The target is a DUF86 domain-containing protein from an unclassified Agreia.

Target sequence: MTDEQRARFRAIDPDDARPAQLKVSVTAELVMHMQELVVDSAAIVEAGADVFLSDGGRLARHAADAIIIKFHELADRMPMEVQERHPDISWTDLRGMRNRLGHNYRQTDYRIVWTTLTKDLPAIAASVRGES

Starting nanobody, numbered sequentially along the chain: DVQLVESGGGLVQPGGSLRLSCAYSGSIDSILLVDWYRQAPGKERELVAGIIVFSLVRADSTNYADSVKGRFTISRDSAKNTVYLQMNSLKPEDTAVYYCNAQVDRGGPGYHYWGQGTQVTVSS

This is the structural model for those sequences.
């Protein structure tokens, strides 16, 4: 066992007495992660629709698919009370989008993905921001 | 299945206007987007305008070919199950058969449904 490994074990043990961090509610954590996904999409959005839809945009399209799938996972964990306060969001269509991207990415018209990424996800994240 | 019927084509002078209609019926809740295409004799079918009706926040989004931007407007009347293409400042180069196309989510491979087409002729 190296001295570095031994030091790491010691540092873990003494921290039980530290002041606890403030708890973040489940909803606030979900909202925060939704905002992070919108931020992650910024490079894709900045490159523009023409690049995204071109042959050279293939990796960006894979990344967009992953962002939307992760966004759905966060939305699916939203408490029902939160979903009911936001009837302008189609929570069921978000599940349908995730299913299409997960199973049928070759048949996806990426104009739909572009619109979802640039319009819908930022609007949803903004709408639920007050729930944190 | 989705059925599409185009109408509104005709003969018009350069600088004139026409409005095309695409009435859709059948399994309409599964429609993701509606496109207008055109095909001139001896040329490939080309995308003219599209309207994306699938939205997580219930708002339509539109797109246009560069050759028609500022002259053509695509819109939708969901109560009438109809998509419109308003064509202004028409040019002889706009002469073509215009087709509407619906892309549909069937829970598997995407499907495209085509109308029969409507002729637009721009001639002096």
């Amino acid at each position: 066992m190296t001295d570095e490994q031994r030091a790491r074990f010691r540092a873990i043990d003494p921290d039980d007495a530290r002041p606890a961090q403030l708890k973040v509610s489940v909803t606030a954590e979900l909202v925060m992660h939704m905002q992070e996904l919108v931020v992650d999409s910024a490079a894709i959005v900045e490159a523009g629709a023409d690049v995204f839809l071109s042959d050279g945009g293939r990796l960006a399209r894979h990344a967009a698919d992953a962002i939307i799938i992760k966004f759905h996972e966060l939305a699916d964990r939203m408490p029902m009370e939160v979903q009911e306060r936001h009837p302008d969001i189609s929570w069921t269509d978000l599940r349908g989008m995730r299913n299409r991207l997960g199973h049928n990415y070759r048949q996806t018209d990426y104009r739909i993905v572009w619109t979802t990424l640039t319009k819908d996800l930022p609007a949803i994240a903004a709408s639920v921001r007050g729930e944190s | 299945d989705v059925q599409l019927v185009e109408s509104g084509g005709g003969l018009v002078q350069p600088g004139g206007s026409l409005r095309l209609s695409c009435a859709y019926s059948g399994s309409i809740d599964s429609i993701l987007l509606v496109d207008w295409y055109r095909q001139a004799p001896g040329k490939e079918r080309e995308l003219v305008a599209g309207i994306i009706v699938f939205s997580l926040v219930r708002a339509d989004s539109t797109n246009y070919a560069d050759s028609v931007k500022g002259r053509f407007t695509i819109s939708r009347d969901s109560a009438k199950n109809t998509v419109y293409l308003q064509m202004n400042s028409l040019k002889p180069e706009d002469t073509a058969v215009y087709y509407c196309n619906a892309q549909v989510d069937r829970g598997g491979p995407g499907y495209h449904y085509w109308g029969q087409g409507t002729q637009v002729t721009v001639s002096s």

All structures and binding effects here are computed, not measured.

Q: Gly110Glu in the binder: good idea or bad idea for binding?

A: Good idea, as predicted affinity rises. In CDR3, Gly110 only grazes target Gln107, while glutamate also brushes Arg100, Thr108 and Asp109. Elsewhere, binder Ser61 gains a hydrogen bond to target Lys119. These additions may help, though none clearly explains the gain. This becomes the best design so far.

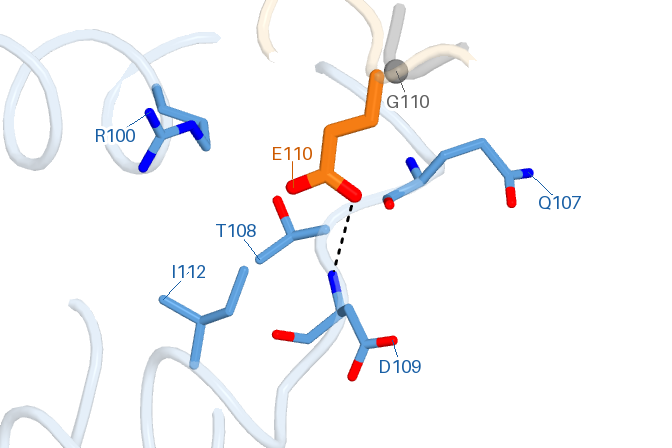
Gly110Glu near target Arg100, Gln107, Thr108 and Asp109, with the old residue gray, the new one orange and the target blue. The close-ups each come from a single predicted structure, whose polar contacts are dashed; the text counts only contacts that most of the models share.

Q: What happens to binding when the binder carries Leu56Val?

A: Predicted binding deteriorates sharply. Leu56 in CDR2 nestles against target Asp93, Leu94, Asp120 and Ile124, and its backbone hydrogen-bonds to Ser90 and Asp120. With valine, no reliable binding arrangement emerges, perhaps because the shorter side chain cannot fill this site. Leucine stays.

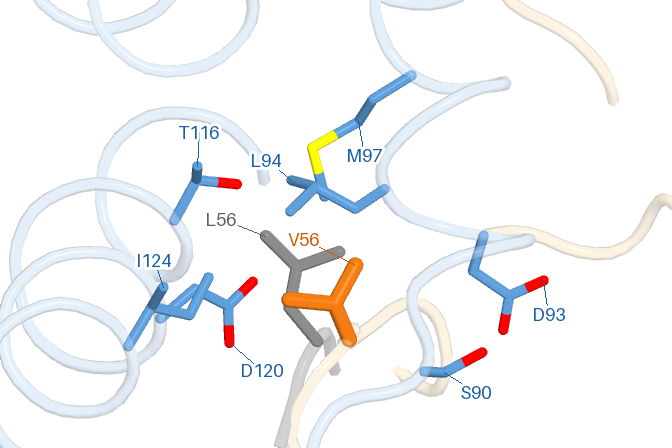
Leu56Val among target Ser90, Asp93, Leu94, Asp120 and Ile124.

Q: Briefly, how does Leu56Gly change binding?

A: It erodes predicted binding. Glycine removes the side chain that meets target Leu94 and Ile124, and again the binder cannot be placed with confidence. Both replacements suggest that leucine's reach matters, though the contacts do not explain why valine fares worse than glycine. The mutation is dropped.

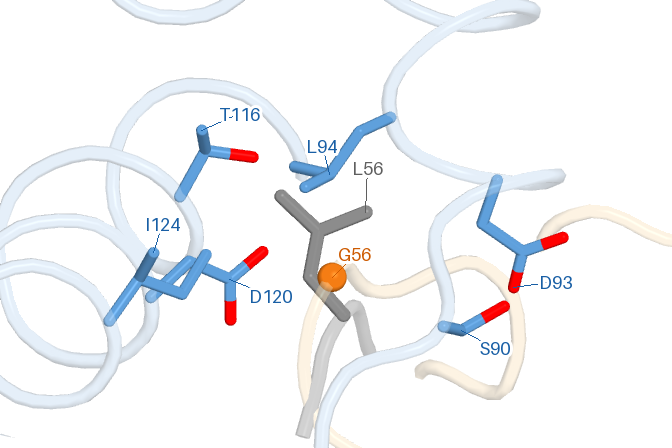
Leu56Gly beside target Asp93, Leu94, Asp120 and Ile124.

Q: Is Gln103Lys + Gly108Trp a good or bad idea?

A: Good, since modelled affinity rises. Both positions lie in CDR3. Lys103 loses glutamine's hydrogen bond to target Asp109 but still rests against it, bringing a complementary positive charge. Trp108 lays its ring against target Asn104 and Gln107, where glycine had no lasting contact. Either could contribute, and both are carried forward.

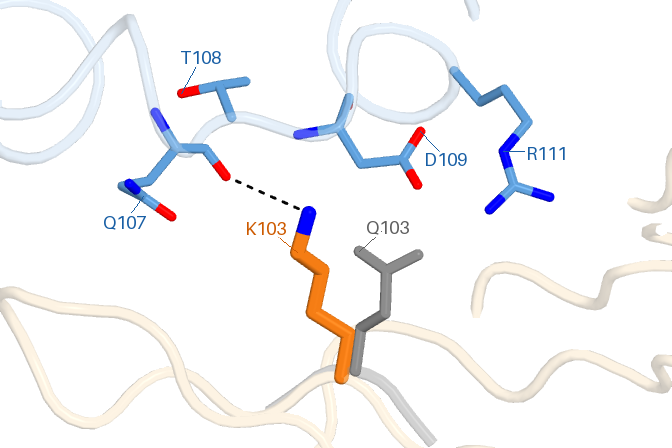
Gln103Lys near target Gln107, Thr108, Asp109 and Arg111.

Q: What happens to binding with Asp35Tyr + Gly50Asn?

A: It is expected to weaken greatly. Binder Asp35 in CDR1 forms a salt bridge with target Arg111, despite lying near the like-charged Asp109, and Gly50 in CDR2 grazes the same arginine. The variant has no dependable docked structure. Losing the charge pair or crowding the arginine could be responsible, and neither mutation is kept.

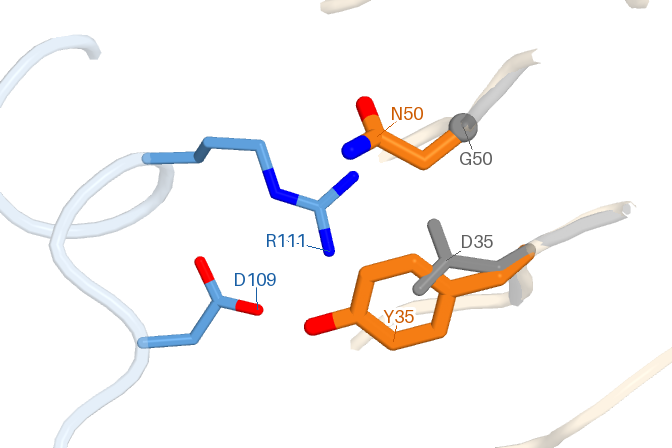
Asp35Tyr + Gly50Asn laid onto the earlier design's pose, beside target Asp109 and Arg111.

Q: What does Ile52Val + Pro109Ile do to binding?

A: It boosts predicted binding. Val52 in CDR2 retains isoleucine's packing against target Arg111 and Ile112 and adds Thr115. In CDR3, Ile109 brushes target Arg100, Asn104 and Gln107, where proline had no persistent contact by this stage.

Binder Leu32 and Phe54 also gain contact with Arg100, and Leu33 with Arg111, while Trp108 leaves Asn104. The loops may be settling more snugly, but neither mutation can be credited alone. Both join the best design so far.

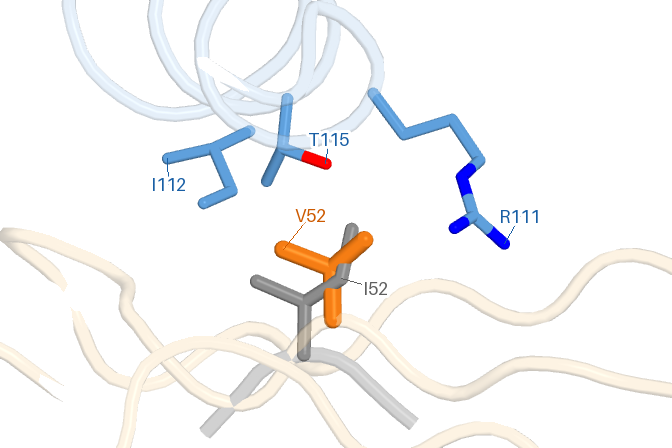
Ile52Val against target Arg111, Ile112 and Thr115.

Q: Arg58Gly: good or bad for binding?

A: Good, with a rise in computed affinity. In the starting design, this CDR2 arginine hydrogen-bonds to the backbone of target Pro87, but in the best design so far it has no stable contact. Neither does glycine, so the contacts leave the gain unexplained. Gly58 is adopted.

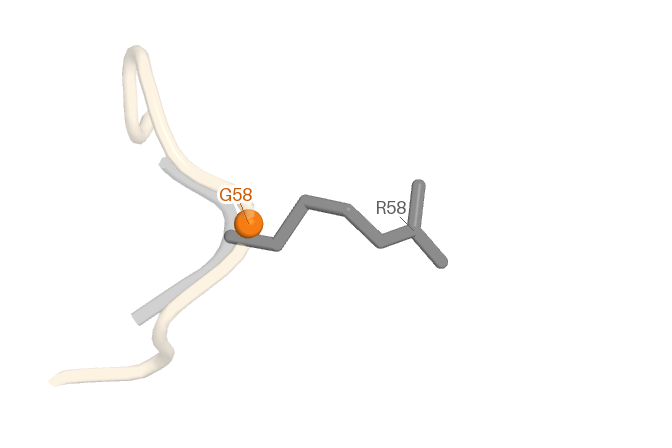
Arg58Gly, with no target residue close enough to draw.

Q: What happens when the binder carries Phe54Tyr + Ile109Gly?

A: Predicted binding falls steeply. Phe54 in CDR2 lies against target Asp93, Met97, Arg100 and Ile112. Tyrosine adds hydrogen bonding to the backbone of Asp93 and Met97 but loses Arg100. Binder Ile109 now rests on target His103, whereas glycine merely skims Gln107, and neighboring Trp108 loses contact with target Asn99.

Lost packing may outweigh the new bonds, including one from binder Ser61 to target Thr115, though blame cannot be divided. Both mutations are discarded.

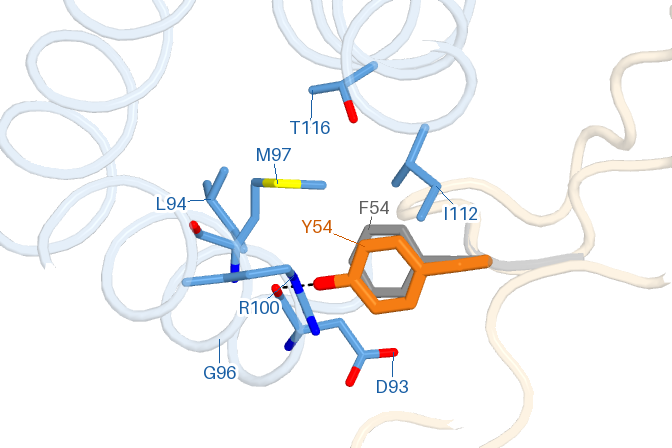
Phe54Tyr among target Asp93, Met97, Arg100 and Ile112.

Q: Briefly, how does Asp29Ser + Trp108Gly affect binding?

A: It leaves predicted binding about as is. Binder position 29 in CDR1 holds no contact with either residue. Trp108 now leans on target Asn99 and Arg100, while glycine only grazes Arg100 and His103, so the ring appears dispensable. The best design so far is unchanged.

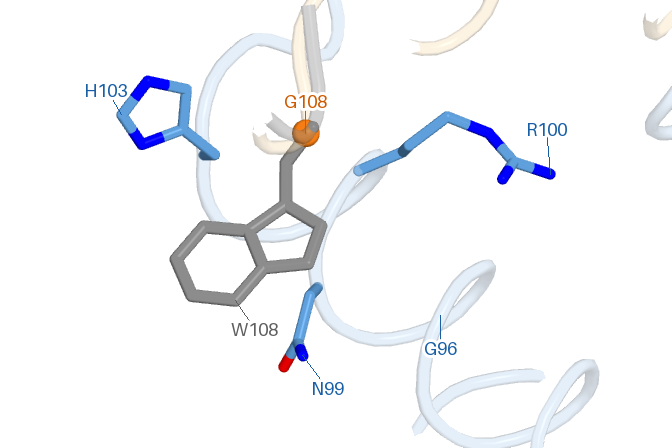
Trp108Gly near target Asn99, Arg100 and His103.

Q: Is Trp108Gly alone a good or bad idea?

A: Neither, really, as modelled binding holds steady. The ring's packing gives way to faint contact with target Asn99, Arg100 and His103, and binder His112 gains a hydrogen bond to the backbone of target Gln107. Tryptophan stays, but seems to add little here. This hints that Lys103 drove their joint gain, although the design has since changed.

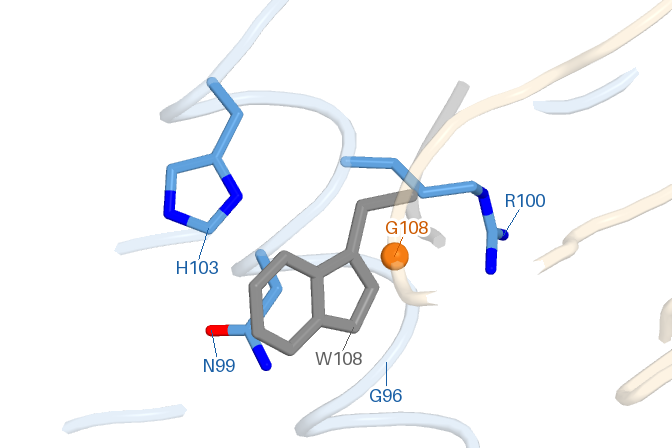
Trp108Gly beside target Gly96, Asn99, Arg100 and His103.

Q: What happens to binding with Val53Leu?

A: It is predicted to stay roughly level. Although position 53 sits between two contacting CDR2 residues, neither valine nor leucine engages the target consistently, so the extra carbon probably has nothing to grip. Valine is retained.

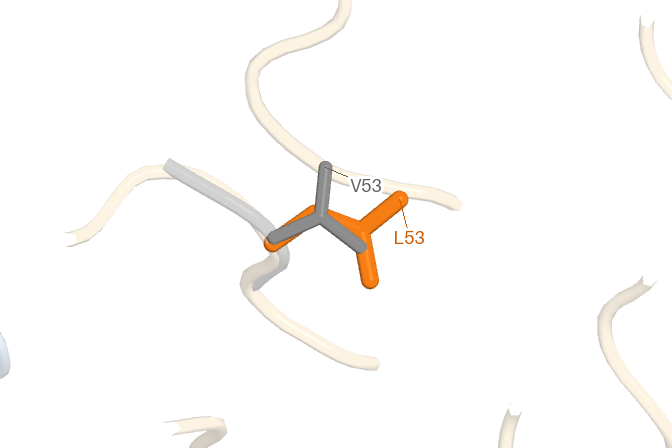
Val53Leu, with no target residue near enough to show.

Q: In short, how does Trp108Gly + His112Asn change binding?

A: It makes little predicted difference. Gly108 again only skims target Asn99, Arg100 and His103, and CDR3 position 112 has no regular contact as histidine or asparagine. The result resembles Trp108Gly alone, suggesting that the His112 hydrogen bond in that trial is not essential. Neither mutation is taken up.

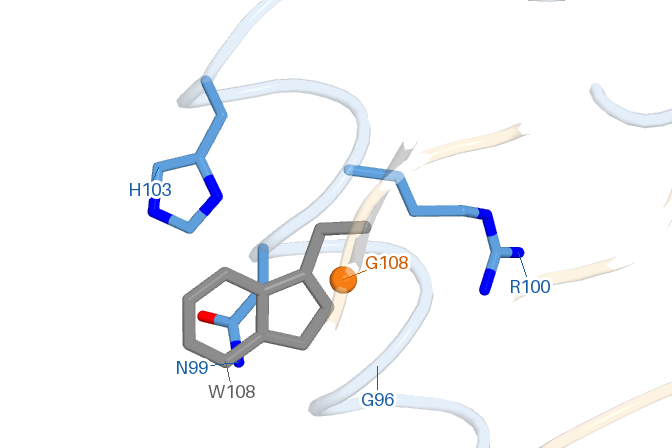
Trp108Gly shown with target Asn99, Arg100 and His103.

Q: Ser55Glu: good idea or bad idea?

A: Bad idea, as predicted binding drops a long way. Ser55 in CDR2 hydrogen-bonds to target Asp120. Glutamate loses that bond and only brushes Ser90, Asp93, Lys119 and Asp120, probably being too long and repelled by the aspartates.

Nearby, binder Val57 shifts toward target Ile89 and Ile124, while framework residues Asp60 and Ser61 lose their hold on Lys119 and Thr115, respectively. Serine stays.

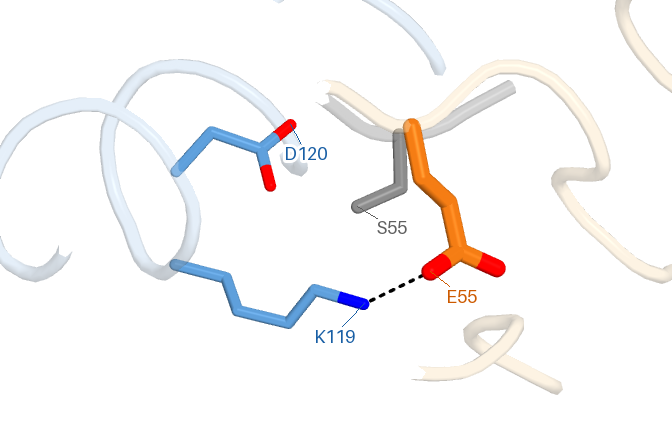
Ser55Glu next to target Lys119 and Asp120.

Q: What happens when the binder carries Asp29Ser + Val53Leu?

A: Binding is expected to remain much the same. Neither the CDR1 nor the CDR2 position keeps contact with the target, before or after, which probably explains their tolerance. The pair is not carried forward.

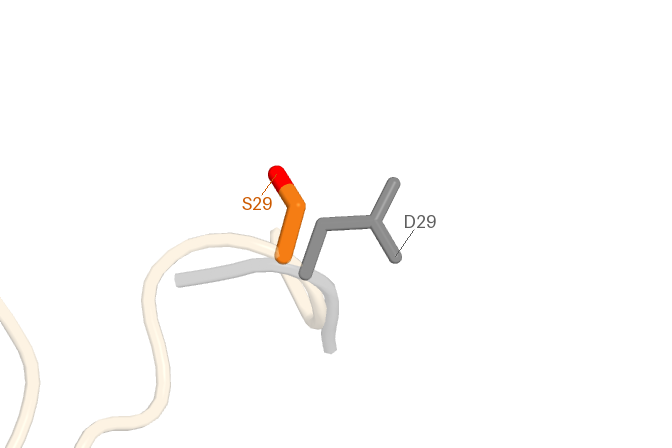
Asp29Ser, with no target residue within drawing range.

Q: Briefly, what does Ser55Phe + Lys103Trp do to binding?

A: It severely erodes predicted binding, and no trustworthy complex emerges. Phenylalanine cannot make Ser55's hydrogen bond to target Asp120. Tryptophan cannot make the salt bridge that Lys103 now forms with target Asp109, despite the like-charged Arg111 nearby. Both add bulk at polar sites. The Ser55Glu trial suggests that losing serine could be enough, leaving tryptophan's share unknown. Both are set aside.

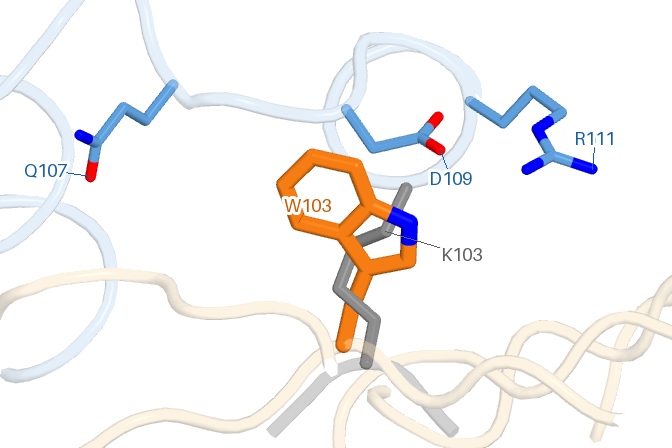
Lys103Trp near target Gln107, Asp109 and Arg111.

Q: Is Asp29Ser alone good or bad for binding?

A: Neither, since computed binding holds about steady. Aspartate and serine both lack a lasting target contact at this CDR1 position, so its charge seems unimportant. Asp29 remains.

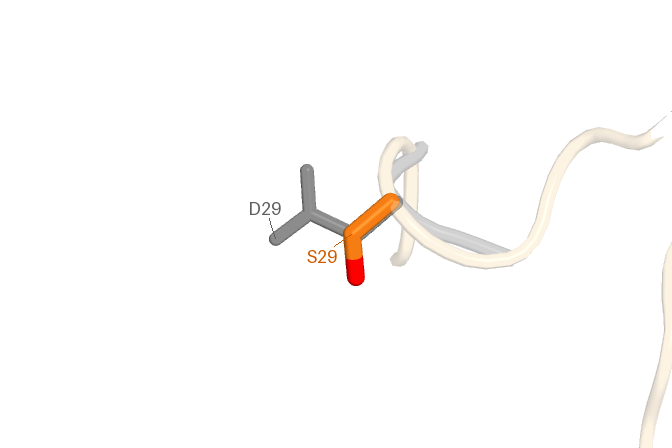
Asp29Ser, with no target residue close enough to appear.

The best design overall carries Ile52Val + Arg58Gly + Gln103Lys + Gly108Trp + Pro109Ile + Gly110Glu. It is predicted to bind far better than the starting nanobody, with a confidently modelled interface.

Final sequence: DVQLVESGGGLVQPGGSLRLSCAYSGSIDSILLVDWYRQAPGKERELVAGIVVFSLVGADSTNYADSVKGRFTISRDSAKNTVYLQMNSLKPEDTAVYYCNAKVDRGWIEYHYWGQGTQVTVSS

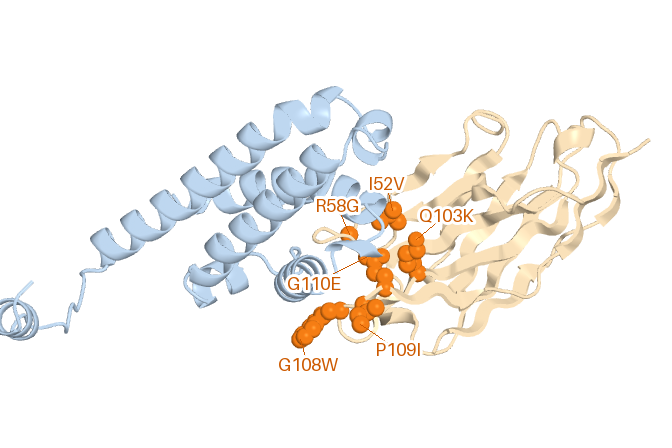
The whole final complex, with the target pale blue, the binder pale orange and side chains that differ from the start as orange spheres.

For this largely helical site, the predictions favor a closely fitted CDR2. The clearest preferences are leucine at binder position 56, reaching target Leu94 and Ile124, and a small hydrogen-bonding serine at 55 for target Asp120. Binder Leu32, Leu33, Val52 and Phe54 supply hydrophobic packing around target Ile112, with Phe54 also covering Met97.

Around this core, the models favor complementary charges: binder Asp35 with target Arg111, Lys103 with Asp109, and Asp105 with Arg100, though none is tested alone. Glycine at binder position 58 is preferred to arginine, and glutamate at 110 to glycine. In the final model, Glu110 rests on target Thr108 and hydrogen-bonds to the backbone of Asp109, while binder Ile109 meets target His103. Binder positions 29, 53, 108 and 112 tolerate the replacements tried.

The predictions argue against shortening Leu56, putting a large or acidic side chain at 55, and the combinations Asp35Tyr + Gly50Asn, Phe54Tyr + Ile109Gly and Ser55Phe + Lys103Trp.